# Refining a minibinder against an XRE-family transcriptional regulator

The binder covers one face of the C-terminal helix of a bacterial transcriptional regulator with an XRE-family helix-turn-helix domain. This face begins with acidic side chains and continues as a strip of hydrophobic and polar ones. The binder has 91 residues in three helices, the first two of which lie against the target.

Target sequence: MGIGNRIKELRNQKKLTQAELAAMVGLTYIQIGRYEIGKSVPSSDVLQKLAPALDTTSDYLINGSHDEAIAAQLTDRELLKQFKEVELLSPEDKHLVKTFIDAFLTKRHIQELVK

Starting binder: SSRRAAISIKILINNLAFVIEQLAKAKTPSQFRYIRREARRVVRLVIREIEALEALGDPRYAEELKKHQAKLRRLRRAFREILEAYRRRRA

Co-folded model of the target and the binder:
Amino acid sequence: MGIGNRIKELRNQKKLTQAELAAMVGLTYIQIGRYEIGKSVPSSDVLQKLAPALDTTSDYLINGSHDEAIAAQLTDRELLKQFKEVELLSPEDKHLVKTFIDAFLTKRHIQELVK
Amino acid sequence: SSRRAAISIKILINNLAFVIEQLAKAKTPSQFRYIRREARRVVRLVIREIEALEALGDPRYAEELKKHQAKLRRLRRAFREILEAYRRRRA
């Protein structure tokens, strides 16, 4: 998902038209439209105006976030809770958990590979 | 701690044995290369954990440490033999 898609998604969440967003940041609706479909890339200055208008950061617009990746990839709330608890473990306990996960996943990947 | 290092070694040595077994059975060059890379990575992990347990110098684990070191040597020998056999087939 790129910059244009994130601009469009956030604009829709705030229920703004392209013209309304453009007015908020001193651009034309045509420029907003071109950004959203990837025909033009917003400059640093444009991102600094878009970010507050969309209640986000320039960094999010440019790069997305780990939250975006998590929302798209992980739906198992019990597993997420367990990983949050693992993060709080002592370094030694955390190392042991990571060792087990690595060994298990290594085995699974090879098993899938050699099917 | 010595207990946690010992547990890590056991996990990783068993994983290494599995990975080397699969390397011997690999059917394509692509599978062989992938599994070979994983075997090398796991060898390094086993060595690191054995060194950590050894550095602690805990006499309660001295005999277990010797057994792990011996098993690692046997697994590394098997790994080298598989690599040599593969090179001969492709020569």

All structures and binding changes here are computational predictions, not experimental observations. Each mutant is built on and compared with the current lead, initially the starting binder. Substitutions are always in the binder.

## Mutant 1: S8→L + F18→Y + I35→L

In helix 1, S8 grazes the target's H95, L96 and T99, while F18 rests against its K107, I110 and Q111. I35, in helix 2, also meets I110.

The result is a large predicted loss, with no reliable binding pose. Crowding at position 8 or disturbed packing around I110 could be responsible, but the substitutions cannot be separated.

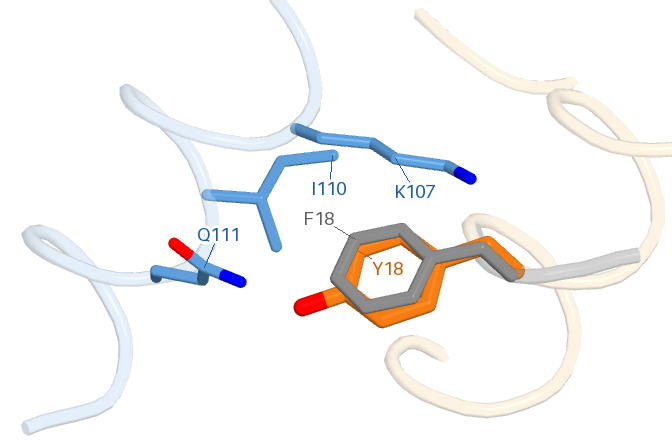
F18→Y beside target K107, I110 and Q111, with the old side chain gray, the new one orange and target residues blue. Here and below, any dashes link polar atoms that lie close in one sampled model; some don't hold up in repeat predictions, and the text doesn't count them.

## Mutant 2: S1→M + N15→Q

S1, at the binder's N-terminus, makes a backbone hydrogen bond to target E92. N15, midway along helix 1, lies against target A103.

Predicted affinity decreases. M1 touches E92 without the hydrogen bond, while Q15 keeps A103 and hydrogen-bonds to target T106. The lost terminal bond or the cost of confining a longer polar side chain may outweigh that new contact.

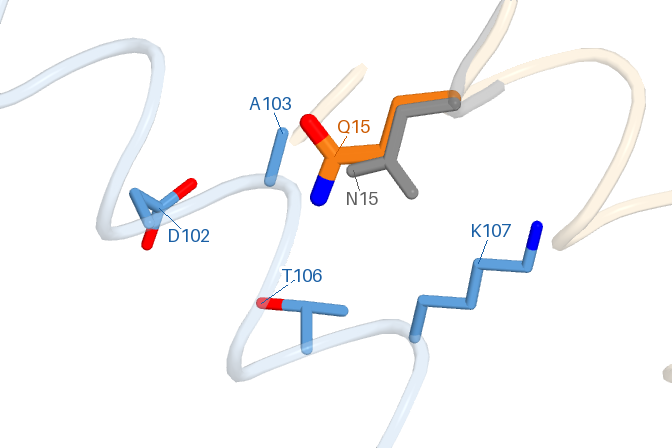
N15→Q near target D102, A103, T106 and K107.

## Mutant 3: L83→M

L83 sits in helix 3 and has no lasting contact with the target.

Predicted binding is essentially unchanged. M83 also stays off the interface, so this conservative hydrophobic swap probably matters little to the target.

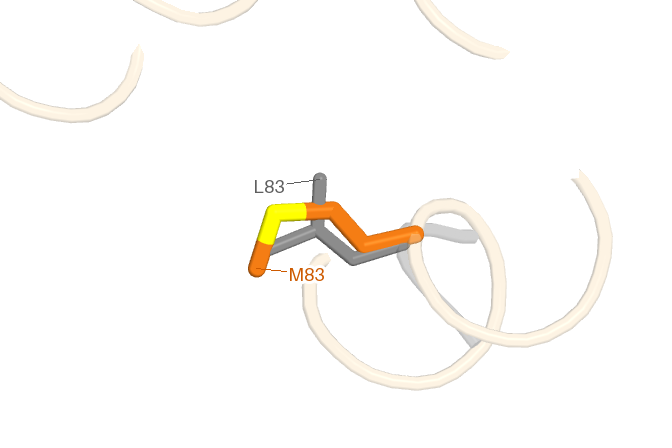
L83→M, with no target residue close enough to show.

## Mutant 4: R41→W

From helix 2, R41 forms a salt bridge with target D102 and a hydrogen bond with target T106.

The substitution is predicted to diminish binding sharply, and no dependable pose emerges. Tryptophan is bulky and uncharged, so it likely cannot replace arginine's pairing with the acid.

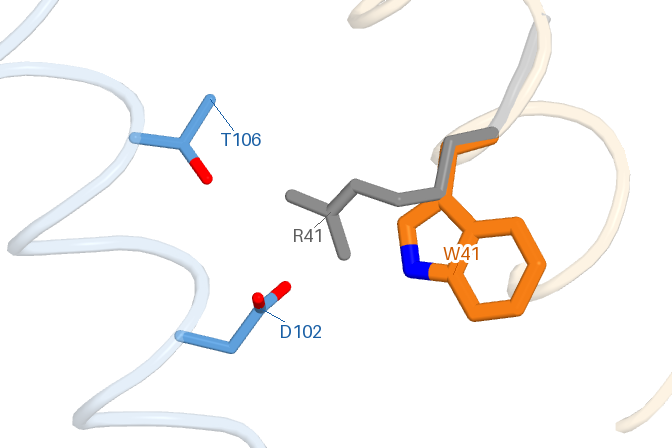
R41→W near target D102 and T106, with the mutant overlaid on the earlier design's pose.

## Mutant 5: S8→V

The small, polar S8 only brushes the target's H95, L96 and T99.

This mutant ranks better and becomes the current lead. V8 nestles against those same residues, suggesting that its compact, branched side chain fills space that serine leaves open. Leucine in mutant 1 may have been too long, though it was never tried alone.

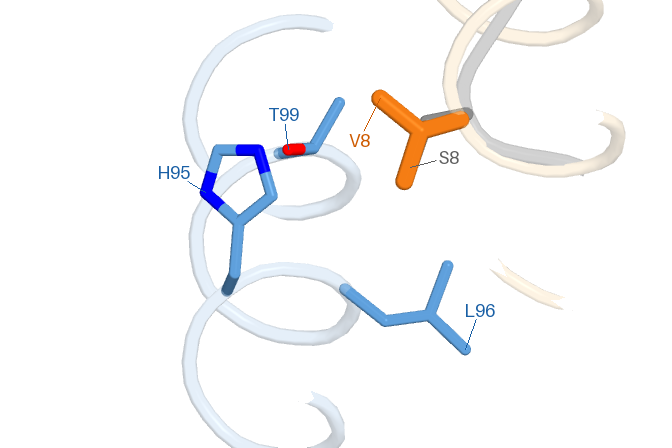
S8→V facing target H95, L96 and T99.

## Mutant 6: R4→K + F18→N + E49→D

R4, early in helix 1, forms salt bridges with target E92 and D93. F18 covers target K107, I110 and Q111, and E49 in helix 2 touches and hydrogen-bonds to target H95.

Predicted affinity holds steady, and the lead stays. K4 retains the D93 bridge and still touches E92, D49 keeps the hydrogen bond, and N18 merely skims K107. Preserving both charges may help, but the contacts do not explain why losing the ring costs so little.

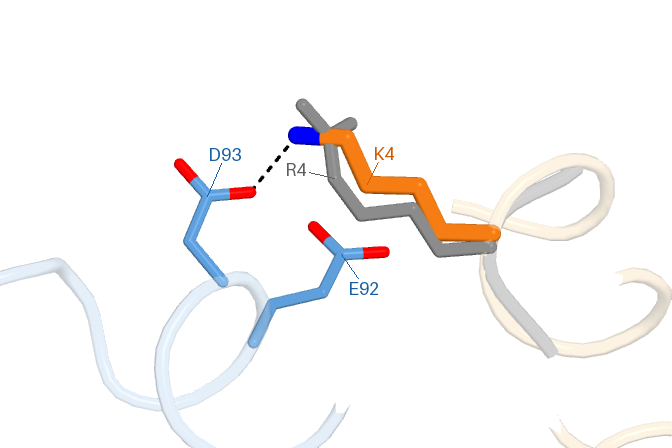
R4→K beside target E92 and D93.

## Mutant 7: R4→Q + F18→L + E49→V

The same positions change: R4 at the target's E92 and D93, F18 at its K107, I110 and Q111, and E49 at its H95.

This time there is a large predicted loss, and the binder finds no convincing placement. Unlike mutant 6, this combination removes both charges and the ability to hydrogen-bond to H95. Those polar interactions may therefore matter, although L18 could also contribute.

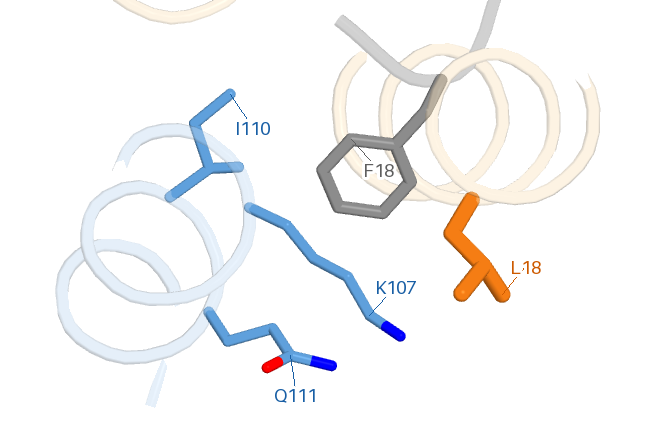
F18→L near target K107, I110 and Q111.

## Mutant 8: S30→E + R40→Y

Both residues belong to helix 2, but neither consistently touches the target.

The mutant ranks level with the lead and is set aside. E30 and Y40 make no lasting contacts either, which probably explains why the altered charges go unnoticed.

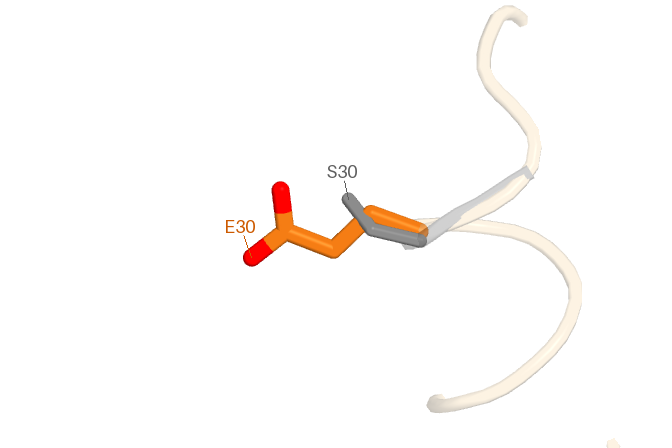
S30→E, with no target residue within drawing distance.

## Mutant 9: Q22→Y

Q22, toward the end of helix 1, leans on target I110.

There is no clear predicted gain or loss, so the lead keeps Q22. The tyrosine spreads over target I110, Q111 and V114, and the binder's N15 picks up target K107. A broader footprint does not necessarily improve predicted binding.

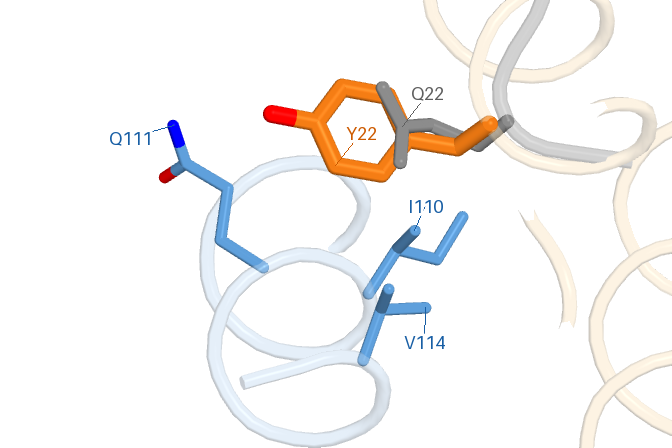
Q22→Y against target I110, Q111 and V114.

## Mutant 10: N15→Q + Q31→E + A78→K

N15 contacts target A103. Q31, in helix 2, touches target L113 and V114 and hydrogen-bonds to the L113 backbone. A78, in helix 3, is off the interface.

The combination ranks worse. Q15 still meets A103 and K78 gains no partner, while E31 keeps the packing but loses the hydrogen bond. Glutamate cannot donate to a backbone carbonyl as glutamine can, which is one plausible cause. Q15, shared with mutant 2, is another.

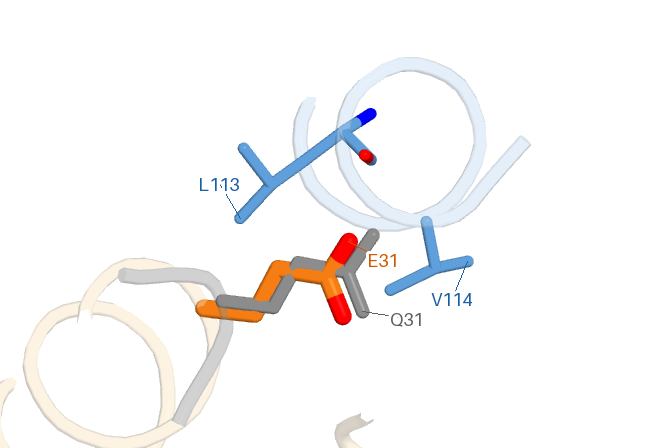
Q31→E beside target L113 and V114.

## Mutant 11: R41→D

This substitution reverses the charge of the arginine that engages target D102 and T106.

Predicted affinity decreases steeply. D41 holds no lasting target contact, being short and probably repelled by D102. With mutant 4, this points to a need for a long, positively charged side chain here.

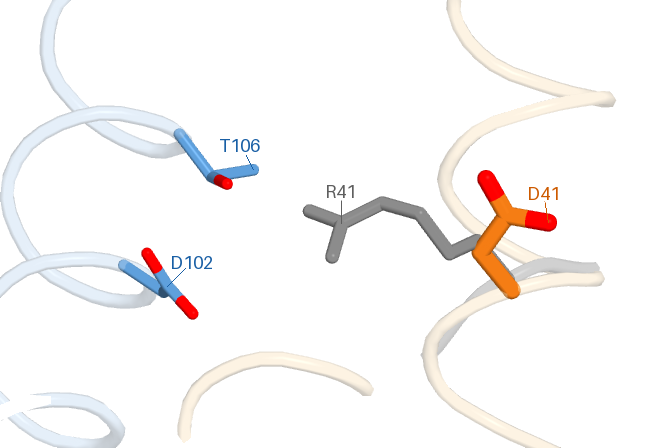
R41→D near target D102 and T106.

## Mutant 12: R4→K + N14→D + Q22→Y

All three lie in helix 1. R4 pairs with target E92 and D93, N14 has no regular partner, and Q22 touches target I110.

Together they are predicted to boost binding, and all enter the current lead. K4 bridges to D93 and rests on E92, Y22 extends to target Q111 and V114, and the binder's N15 reaches target K107. D14 makes no steady contact, though its charge may complement K107. Since Y22 alone was neutral, the benefit seems to require the other substitutions, singly or in combination.

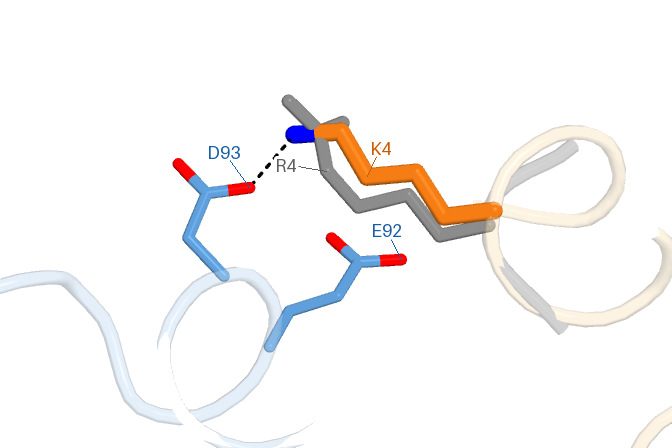
R4→K alongside target E92 and D93.

## Mutant 13: Y34→L + R48→P + E49→R

In helix 2, Y34 lies against target L113, R48 grazes target H95, and E49 hydrogen-bonds to that histidine.

The mutant ranks far worse. L34 still meets L113, but P48 has no partner and R49 loses the hydrogen bond. The binder's E38 gains target I110, while its N15, Y22 and Q31 each lose some packing. Proline may distort the helix, which would fit such scattered changes, but the other substitutions could share the blame.

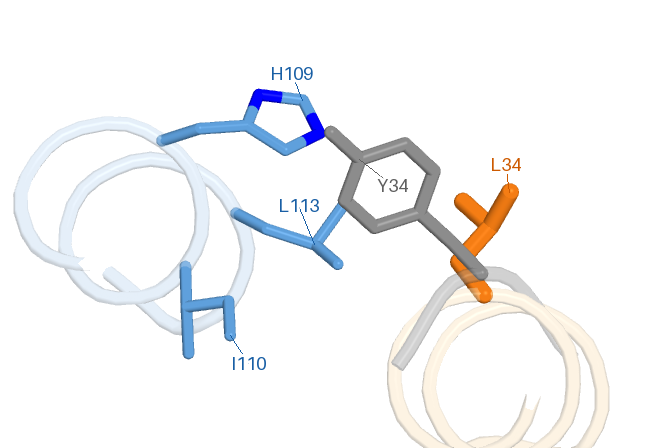
Y34→L near target H109, I110 and L113.

## Mutant 14: F18→W

F18 lays its ring over target K107, I110 and Q111.

Predicted affinity stays about the same, and F18 remains. W18 covers the same residues, while the binder's Y34 gains I110 and its Y22 loses Q111. The site appears to accommodate a larger ring without rewarding it.

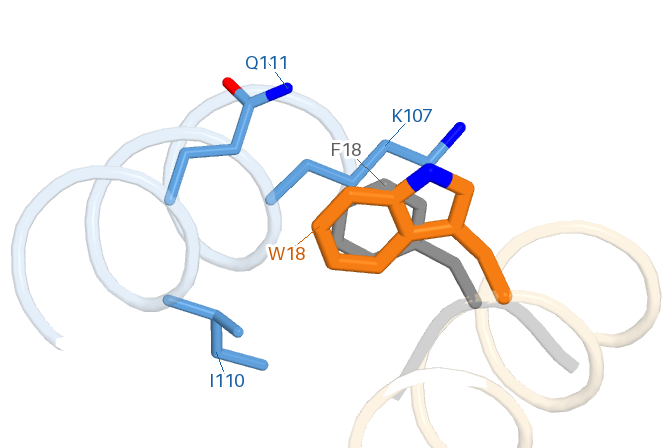
F18→W over target K107, I110 and Q111.

## Mutant 15: I11→L + L12→F + L45→S

I11 and L12, in helix 1, both press on target T99. L45, in helix 2, lightly touches target D102.

A large predicted loss follows. L11 and F12 keep T99, and L11 adds target F100, while S45 makes no lasting contact. These contacts do not explain a drop so large. Reshaped side chains might upset the packing between the binder's own helices.

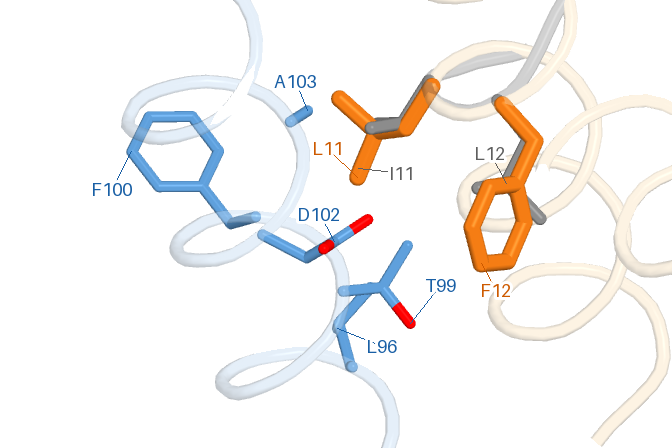
I11→L and L12→F near target L96, T99, F100, D102 and A103.

## Mutant 16: V8→Y + K25→L + Y34→L

V8 fits against target L96 and T99, K25 in helix 1 skims target V114, and Y34 contacts target L113.

These substitutions are predicted to diminish binding greatly, leaving no trustworthy pose. Tyrosine may overfill the space that suits valine, echoing leucine in mutant 1. However, L34 also appeared in mutant 13, so the cause remains uncertain.

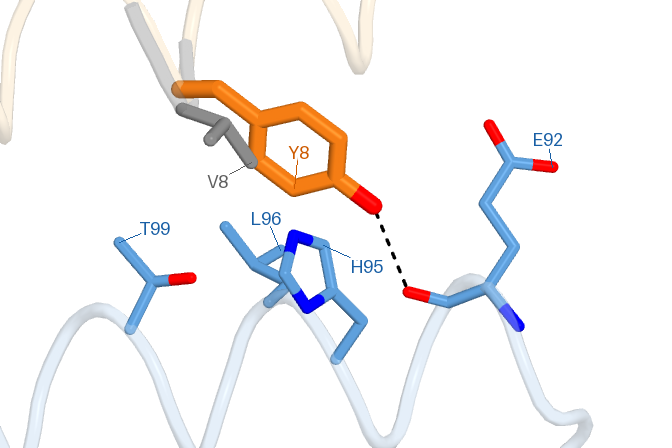
V8→Y near target E92, H95, L96 and T99.

## Mutant 17: N15→L + L45→K

N15 sits against target A103 and K107, and L45 makes only glancing contact with target D102.

The pair yields a predicted gain and becomes the current lead. L15 packs against A103, K107 and now target T106, while K45 forms a salt bridge with D102. Leucine plausibly suits the nonpolar parts of this patch better than asparagine or glutamine, and lysine gives the acid an opposite charge. Neither was tested alone.

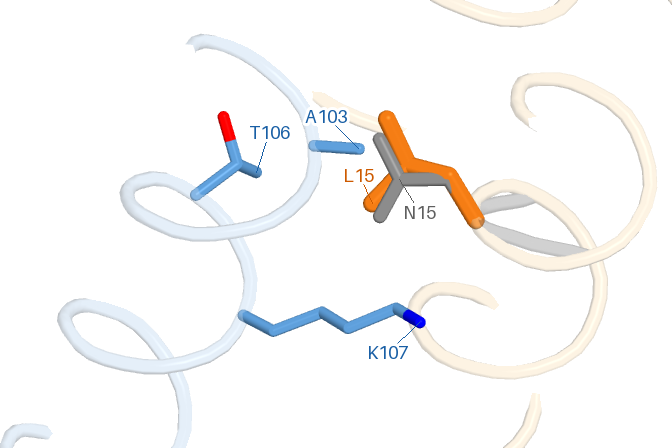
N15→L against target A103, T106 and K107.

## Mutant 18: I7→M + K71→E

I7, in helix 1, contacts target L96, whereas K71 in helix 3 is off the interface.

The ranking hardly moves, so neither substitution is kept. M7 preserves the L96 contact and E71 finds no partner. Either hydrophobic side chain seems adequate at position 7.

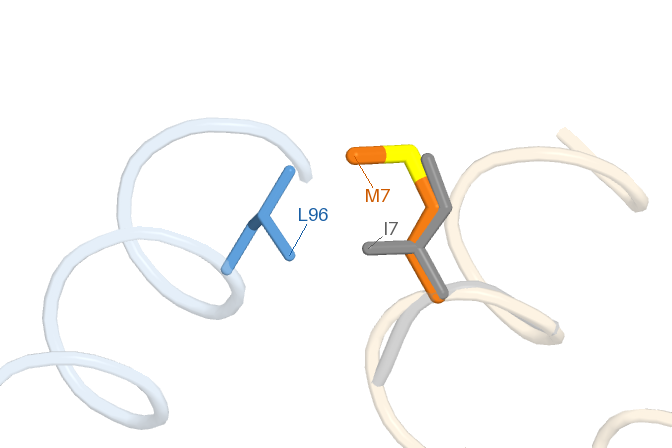
I7→M beside target L96.

## Mutant 19: A5→V

A5 lies near the start of helix 1, without a persistent target contact.

Predicted binding is unaffected, and the lead stands. V5 does not engage the target either. Unlike at position 8, the added bulk apparently has no target surface to fill against.

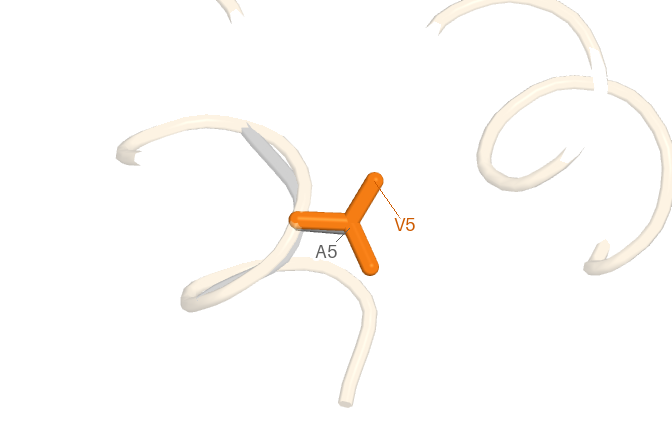
A5→V, with no target residue near enough to appear.

## The final design

The best design is mutant 17, which carries R4→K + S8→V + N14→D + N15→L + Q22→Y + L45→K. It ranks far better than the start, with a confidently predicted interface. In this model, the binder's D14 forms a salt bridge with target K107, and its Y34 hydrogen-bonds to target H109.

Final binder: SSRKAAIVIKILIDLLAFVIEYLAKAKTPSQFRYIRREARRVVRKVIREIEALEALGDPRYAEELKKHQAKLRRLRRAFREILEAYRRRRA

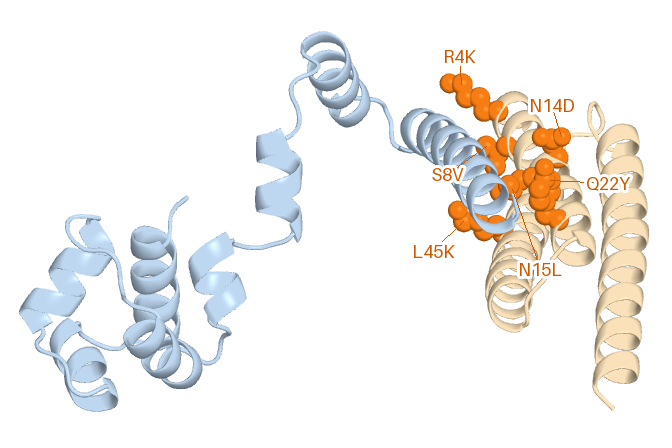
The whole final complex, with the target pale blue, the binder pale orange and side chains that differ from the start as orange spheres.

## What this target wants from a binder

The predictions favor a hydrophobic stripe along binder helix 1. Compact V8 against target H95, L96 and T99 is the one gain isolated to a single substitution. I7, I11, L12 and L15 continue the stripe, and F18, V19, Y22 and helix 2's I35 surround target I110. Positions 7 and 18 allow some variation.

They also favor matched polar partners, most clearly R41 at target D102 and T106. Less certain, because they were changed only in combinations, are K45 at target D102, a positive residue at 4 for target E92 and D93, D14 near target K107, an acid at 49 for target H95, and Q31 at the target's L113 backbone.

The clearest thing to avoid is replacing R41. Large residues at 8, glutamine at 15, leucine at 34 and proline in helix 2 are also suspect, though each was tried only alongside other changes. Substitutions confined to positions away from the interface bring no predicted benefit.